Designing a minibinder for a deazaflavin-dependent oxidoreductase

An arginine on a target loop, met by a cluster of acidic binder side chains, is the landmark of this site. The target is a nitroreductase family deazaflavin-dependent oxidoreductase from Chloroflexota, possibly just one domain of it, and the binder is a helical protein of 77 residues. All structures and binding effects here are computed, not measured in a laboratory.

Target sequence: MWYNPIIALILRSPLHGMLSSGIMVVTYIGRKSGRTISVPVSYVRDDEDGNVLWTTSLRKRTWWRNLRGEALVTLRLRGKNRPARAEALEDEDEVADALYYYLTLTPSFAKHFDVALDEEGEPVEEDLVRAAQKRVVVRFNLQ

Starting binder: SIKERLAEIYAIREQIEDVMEKEGLEDEWNKVQEKALDNSAKDGAKLILKVVKKYKDKFPKKLYKKIKKLFEEIINN

A model of the two together, with the target as the first chain:
């Protein structure tokens, strides 16, 4: 119930790399300002390609708009800086597909996206369509 | 569970971000989160809660109570 010291240990230790999710810092160059910008984001690691990280954002946020097309970023991941390519997915059909996959990796997030899980644990399609109207997905590929 | 706790933290951070962005405080919010990640979970939670308390009047009361409860649980365990 309370903050679990085992979680803190995992997040701060060499075992952190064994968790499929966490918080990282994305550093990119702002397309309007030309300035270096850093944004903390939650991520889920792809379980089929360990070089791929997934995150989501509300569409109304500005940070992900700097990652339209393909953008080079630096990820501060488990205390280390890693170069990566970032791609924002904003097309509603692409986002719905990506959110389906994201929620199969981390079903506990479904409630917070207003996405129900059916009796087999699968995200409900109608809810995914609605969530995709409000959210984008950003995929990172570690280099 | 660990996964449920991470989802709860995600949801709260998103709600804080809504308030901070609306008030033009995104920079301060992003900086404190970055600093918190360089600290223990307990000390990081203290840093975040300090910023939220600084801007208490900008938060809906129900949301502020929820934030305080979550982060004080992290601090006190």
């Amino acid at each position: 119930m309370w903050y679990n010291p085992i979680i803190a240990l995992i997040l701060r230790s060499p075992l952190h790399g064994m968790l499929s999710s966490g918080i990282m810092v994305v550093t990119y160059i702002g397309r309007k300002s030309g300035r270096t910008i850093s944004v903390p984001v939650s991520y889920v690691r792809d379980d089929e390609d360990g070089n791929v990280l997934w995150t989501t954002s509300l569409r109304k946020r500005t940070w992900w708009r700097n990652l339209r097309g393909e953008a080079l970023v630096t990820l501060r991941l488990r205390g280390k800086n890693r170069p990566a390519r970032a791609e924002a997915l904003e097309d509603e059909d692409e986002v719905a597909d990506a959110l389906y996959y994201y929620l199969t990796l981390t079903p506990s997030f479904a409630k917070h996206f207003d996405v129900a899980l059916d009796e087999e644990g699968e995200p409900v399609e109608e809810d995914l369509v609605r969530a995709a109207q409000k959210r984008v997905v950003v995929r990172f590929n570690l280099q | 569970s660990i996964k449920e706790r991470l989802a709860e933290i995600y949801a709260i951070r998103e709600q804080i971000e809504d308030v901070m962005e609306k008030e033009g405080l995104e920079d301060e919010w992003n900086k404190v989160q970055e600093k918190a990640l360089d600290n223990s979970a307990k000390d990081g939670a203290k840093l975040i809660l300090k910023v939220v308390k600084k801007y208490k009047d900008k938060f809906p009361k129900k949301l502020y109570k929820k934030i305080k409860k979550l982060f004080e649980e992290i601090i006190n365990n």

That arginine is the target's R61. On the binder's first helix, E17, D18 and E21 form salt bridges with it, and D18 also pairs with target K60. Binder E14 pairs with target R135, while binder Y10 and R13 lie by target S42. The second helix crosses target I23, V25 and P40. Each step alters the best design so far and is judged against it.

Step 1 is D27E. Carrying it, the binder is predicted to attach to the target about as firmly as before. Neither acid makes a lasting target contact from this spot on the second helix, so the extra methylene has little to act on. The starting design stays.

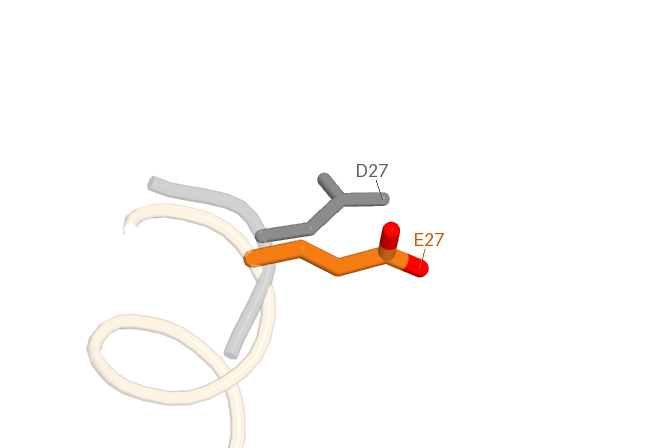
Close-up of D27E, with the old side chain gray and the new one orange; target residues, blue in these views, are too distant to appear here. In every panel, a dashed line is a polar contact in that particular model; the text counts only contacts that most of the models share.

Step 2 is E14Q+E21W+N77I. Assuming the binder acquires these swaps, the complex is expected to be far less stable, and no reliable placement of the binder emerges. Binder E14 had paired with target R135 and binder E21 with target R61, whereas the binder's terminal N77 had no steady partner. Removing both negative charges from a basic patch is a plausible cause, though the swaps cannot be separated. All are dropped.

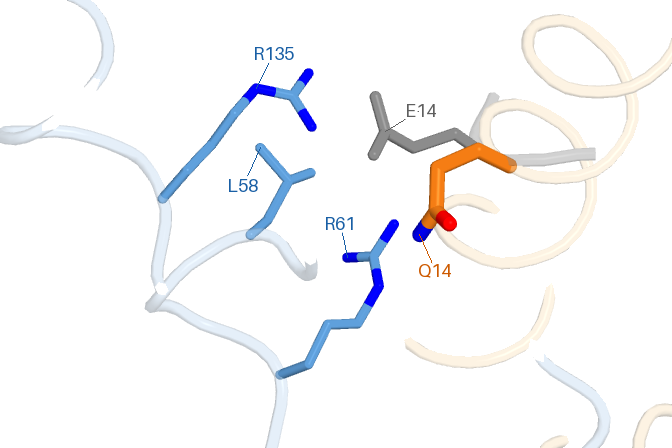
E14Q, with the variant laid onto the earlier design's pose, beside target L58, R61 and R135.

Step 3 is Q33Y. Introduced into this binder, it greatly impairs predicted binding. The tyrosine rests against target P40, as the glutamine did, but the binder moves. Its R13 loses target I23 and S42, and its E17 no longer lies against target R61. A rigid ring on the second helix may be too bulky here, disturbing the first helix as well. Q33 stays.

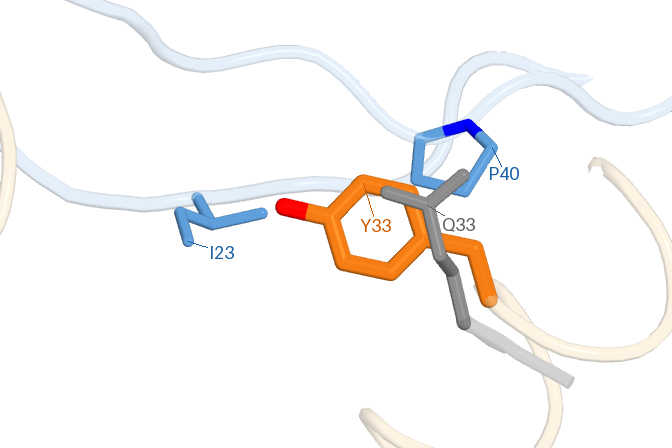
Q33Y near target I23 and P40.

Step 4 is E4T+D18K+Q33F. With these, the binder appears in the prediction to bind far less tightly, and its position is uncertain. Binder E4 had only grazed target S108. D18K, however, puts a positive charge where an acid paired with target K60 and R61, and Q33F again brings a ring to the position facing target P40. Either could account for the loss, and the set is discarded.

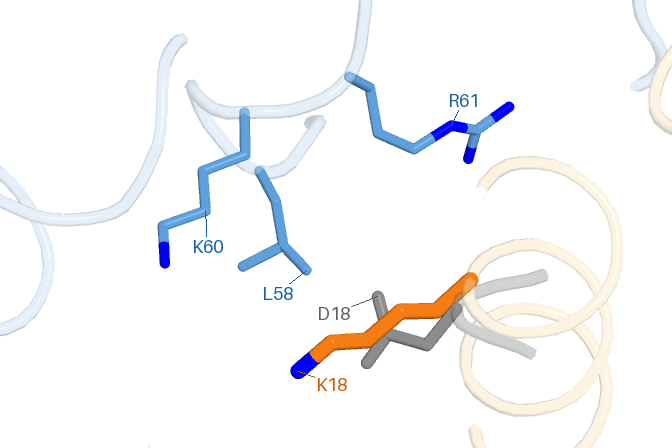
D18K near target L58, K60 and R61.

Step 5 is L6Q+R13A+N39G. By prediction, these swaps may render the binder far less potent at binding than the best design so far. Binder R13 had lain against target I23 and hydrogen bonded to target S42 and the P40 backbone, which alanine is too short and nonpolar to do. The binder slides, with Q6 meeting target L19 and G22, A13 meeting target I6, and G39 bonding through its backbone to target R12. Losing the arginine may be what unseats it, but that swap is not tested alone. None is kept.

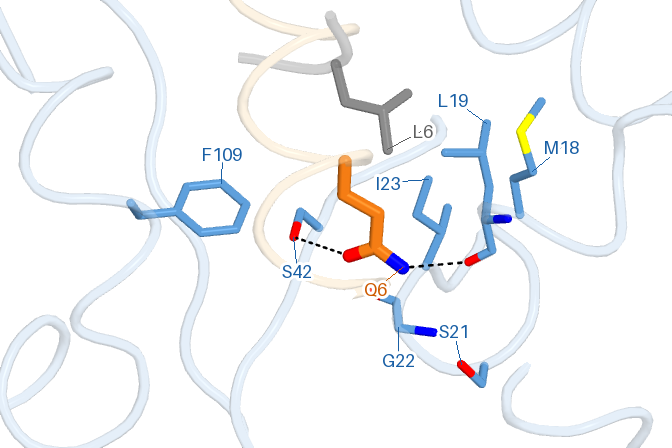
L6Q among target M18, L19, S21, G22, I23, S42 and F109.

Step 6 is E73T. Carrying it, the binder is expected to attach with roughly equal firmness. This position on the fourth helix has no steady target partner with either side chain, so its charge seems to matter little. The starting design remains the best so far.

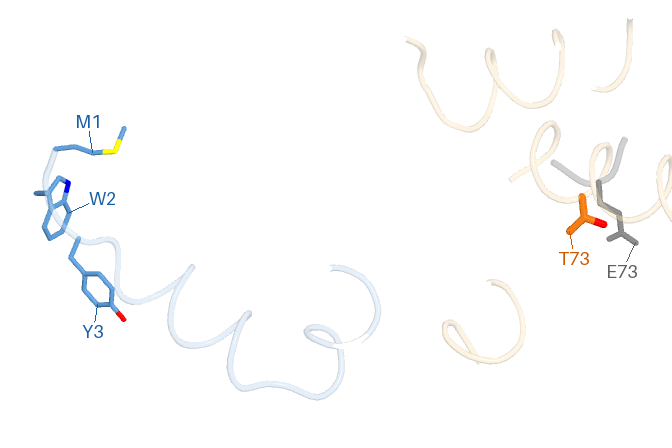
E73T with target M1, W2 and Y3.

Step 7 is D18A. Assuming the binder acquires it, the modelled complex is far less stable. The salt bridges to target K60 and R61 vanish, leaving a methyl group that only brushes R61. The binder shifts, and its E14 loses a backbone hydrogen bond to that arginine. Because this swap stands alone, it is good evidence that the basic loop favors an acid here. D18 stays.

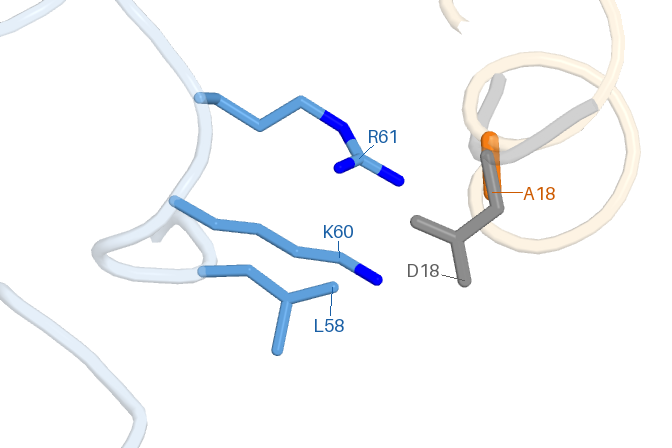
D18A beside target L58, K60 and R61.

Step 8 is Y10E. Introduced into this binder, it improves predicted binding. The tyrosine had lain against target S42, F109 and F113 and hydrogen bonded to target T56 and R135. Glutamate hydrogen bonds to S42 and touches F109 and H112. As the binder resettles, its E14 gains target H112, although its A7, A11 and R13 each give something up. The contacts alone do not explain the gain; perhaps the ring was crowding the site. This becomes the best design so far.

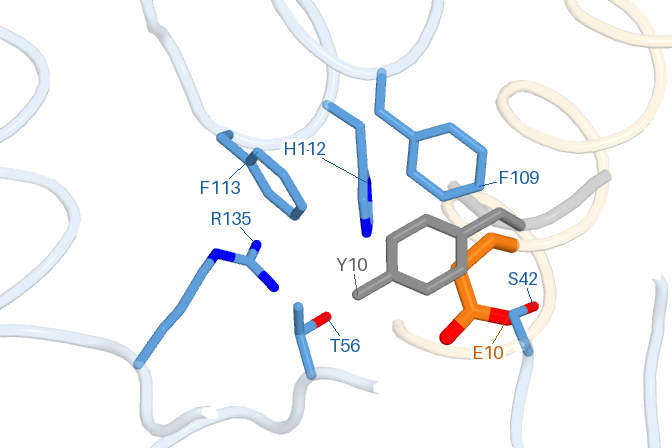
Y10E among target S42, T56, F109, H112, F113 and R135.

Step 9 is E10W+E14A+E34N. With these, the binder appears to bind far less tightly in the model. The tryptophan spreads over target I23, P40, V41, S42 and F109, while binder R13 loses its bond to the P40 backbone. Binder A14 cannot pair with target R135 or reach L58, and binder N34 trades target V25 for S38. Renewed bulk at position 10 and the missing acid at 14 are both suspects. Notice that a broadly touching side chain does not guarantee a better design. The set is dropped.

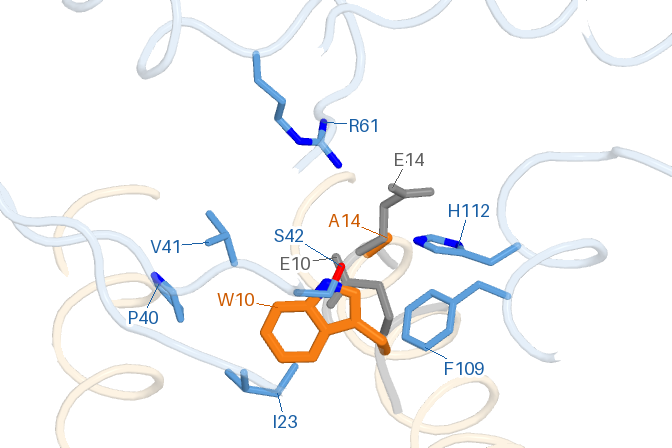
E10W and E14A with target I23, P40, V41, S42, R61, F109 and H112.

Step 10 is L6A+A7L+L37K. These may render the binder far less potent at binding, according to a prediction that finds no dependable arrangement for the pair. Binder L6 had touched target S21, G22, I23 and F109, binder A7 had sat against F109, and binder L37 against I23. Together the swaps shrink one nonpolar contact, may overfill another and put a charge in place of the last. Their shares of the loss are unknown, and none is kept.

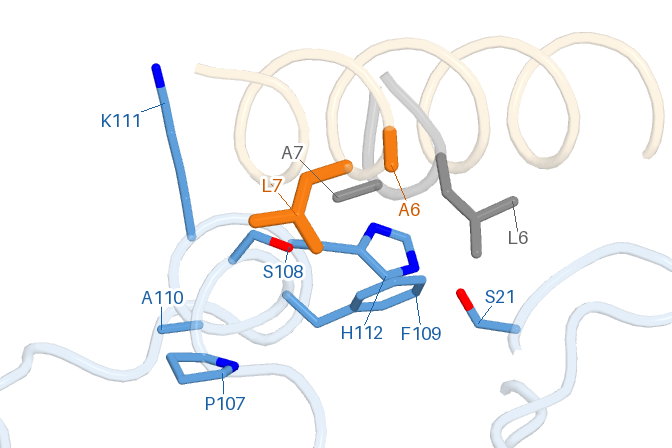
L6A and A7L, with the variant laid onto the earlier design's pose, near target S21, S108, F109 and H112.

Step 11 is E34I. Carrying it, the binder is predicted to attach more firmly. Glutamate on the second helix had touched only target V25, while isoleucine fits against V25, S38 and P40. A branched hydrocarbon probably suits this largely nonpolar strand surface better than a carboxylate, which is costly to strip of water. The gain comes even though the binder moves and its E10 loses the hydrogen bond to target S42. The best design so far now holds Y10E+E34I.

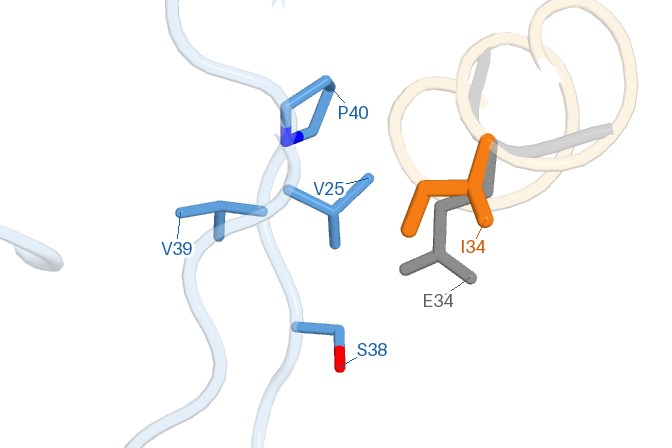
E34I, with the old binder laid onto the new pose, beside target V25, S38, V39 and P40.

Step 12 is L6M+A11S+E14R. Assuming the binder acquires these, the computed complex is far less stable. Binder R14 finds a hydrogen bond to target S42, but places a positive charge near target R135, formerly its position's salt-bridge partner. The binder is displaced, and its D18 lets go of target K60. Binder M6 reaches target I10, and binder S11 skims target H112 just as alanine did. Charge repulsion is the likeliest explanation, though it is not isolated. The swaps are discarded.

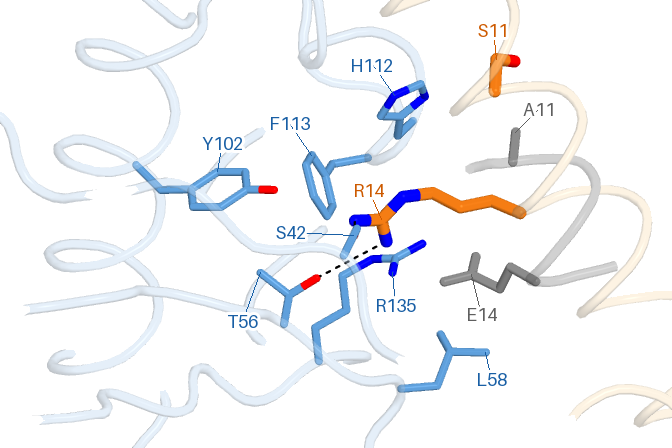
E14R and A11S near target S42, T56, L58, H112 and R135.

Step 13 is E4G. Introduced into this binder, it has little effect on predicted binding. The glutamate had only a glancing contact with target S108, and glycine has none. A shift also costs binder K3 its backbone hydrogen bond to S108, suggesting that neither contact carries much weight. E4 is retained.

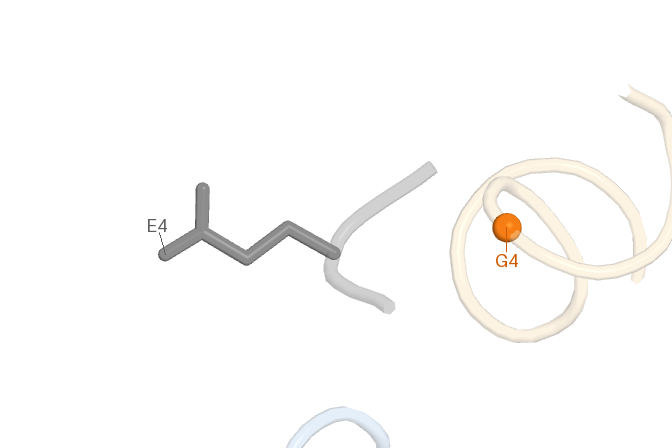
E4G, with the old binder laid onto the new pose and no target residue close enough to draw.

Step 14 is E4L+I9F+D18Y. With these, the binder appears to bind less tightly in the prediction. Binder L4 hardly meets target S108, and binder F9 finds no steady partner. Y18 leans on target K60 but cannot replace the salt bridges to K60 and R61. The repositioned binder gains hydrogen bonds from its E21 to target T62 and a salt bridge from its E26 to target R61, which may explain why the loss is milder than with D18A. The set is dropped.

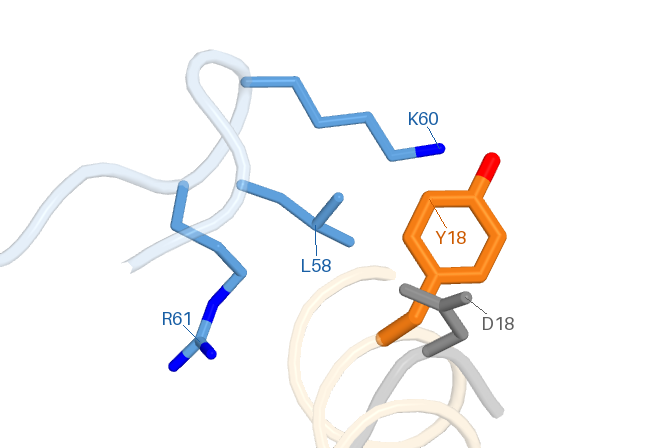
D18Y beside target L58, K60 and R61.

Step 15 is K3E+E10A+E17M. Relative to the best design so far, these may render the binder more potent at binding, as modelled. Binder E3 hydrogen bonds to target T106 and S108, where lysine had offered only a backbone bond to S108. Binder A10 keeps just target F109, and binder R13 regains its hydrogen bond to target S42, perhaps because there is more room. Binder M17 gives up a salt bridge but still lies along target R61, whose hydrocarbon stem can suit a flexible nonpolar neighbor. The swaps are carried forward together, with no way yet to divide the credit.

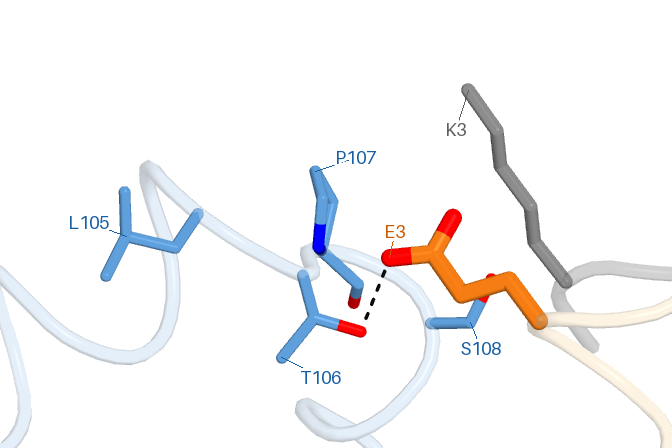
K3E near target L105, T106, P107 and S108.

Step 16 is E3K. Carrying this reversal, the binder is expected to attach about as firmly. Position 3 returns to a backbone bond with target S108, and binder L6 picks up target M18. The glutamate's hydrogen bonds therefore seem dispensable, which points to E10A, E17M or both as the source of the preceding gain. The best design so far keeps E3.

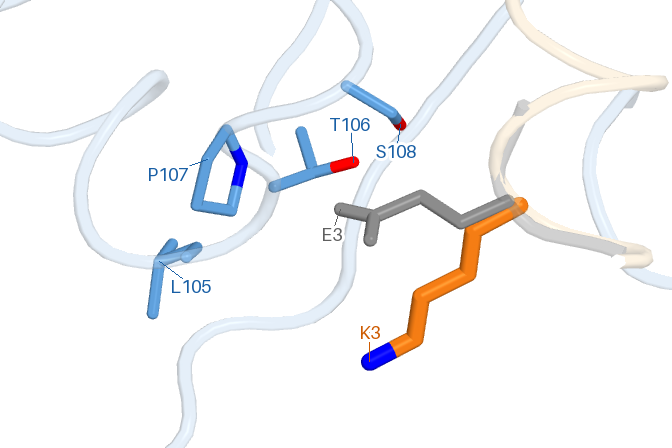
E3K near target L105, T106, P107 and S108.

Step 17 is S40D. Assuming the binder acquires it, the predicted complex is about as stable as before. This serine on a binder loop only skirts target H16 and G17, and aspartate makes no lasting contact, so little seems at stake. S40 stays.

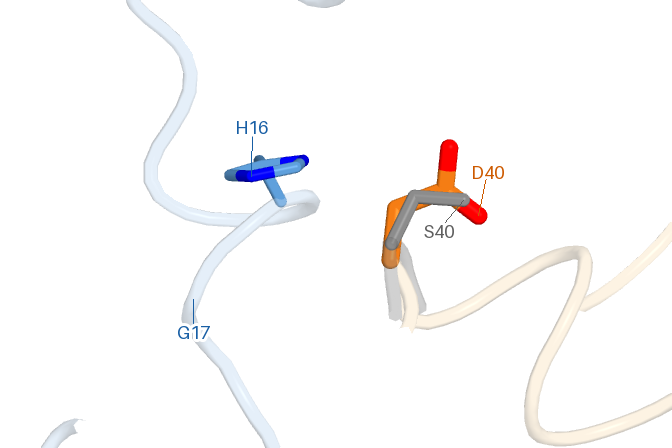
S40D near target H16 and G17.

The best design overall comes from step 15 and differs from the start by K3E+Y10A+E17M+E34I. It is predicted to bind far better than the starting binder, and its interface is modelled with confidence.

Final binder: SIEERLAEIAAIREQIMDVMEKEGLEDEWNKVQIKALDNSAKDGAKLILKVVKKYKDKFPKKLYKKIKKLFEEIINN

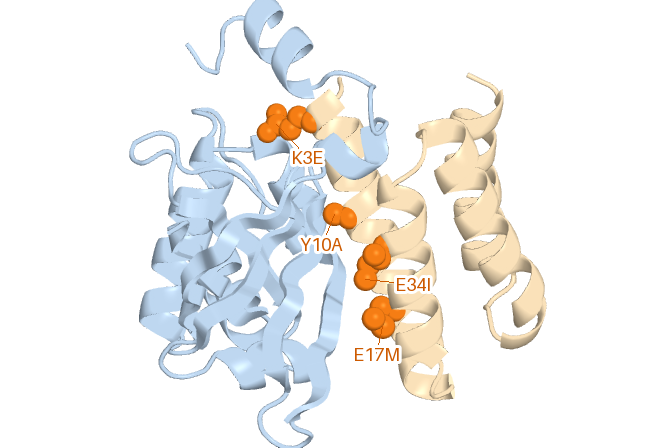
The whole final complex, with the target pale blue, the binder pale orange and the side chains that differ from the start as orange spheres.

The predictions favor a binder that meets the target's K60, R61 and R135 with acids. Binder D18 has the clearest support. E14 and E21 also form salt bridges, and every variant replacing them fares much worse, though always alongside other swaps. Position 17 can do without its charge and lay methionine along target R61.

Near target F109 and S42, the predictions favor something smaller than an aromatic ring at binder position 10, with alanine in the best design. They also support keeping binder R13 to reach target S42 and the P40 backbone, and nonpolar L6, A7 and L37, although these are tested only in groups. On the second helix, isoleucine at 34 suits target V25, S38 and P40, while glutamine does much better than tyrosine at 33. Binder positions 3, 4, 27, 40 and 73 tolerate the single swaps tried. What the predictions disfavor is removing the acid at 18, placing positive charge at 14 or 18, and putting bulky rings at 10 or 33.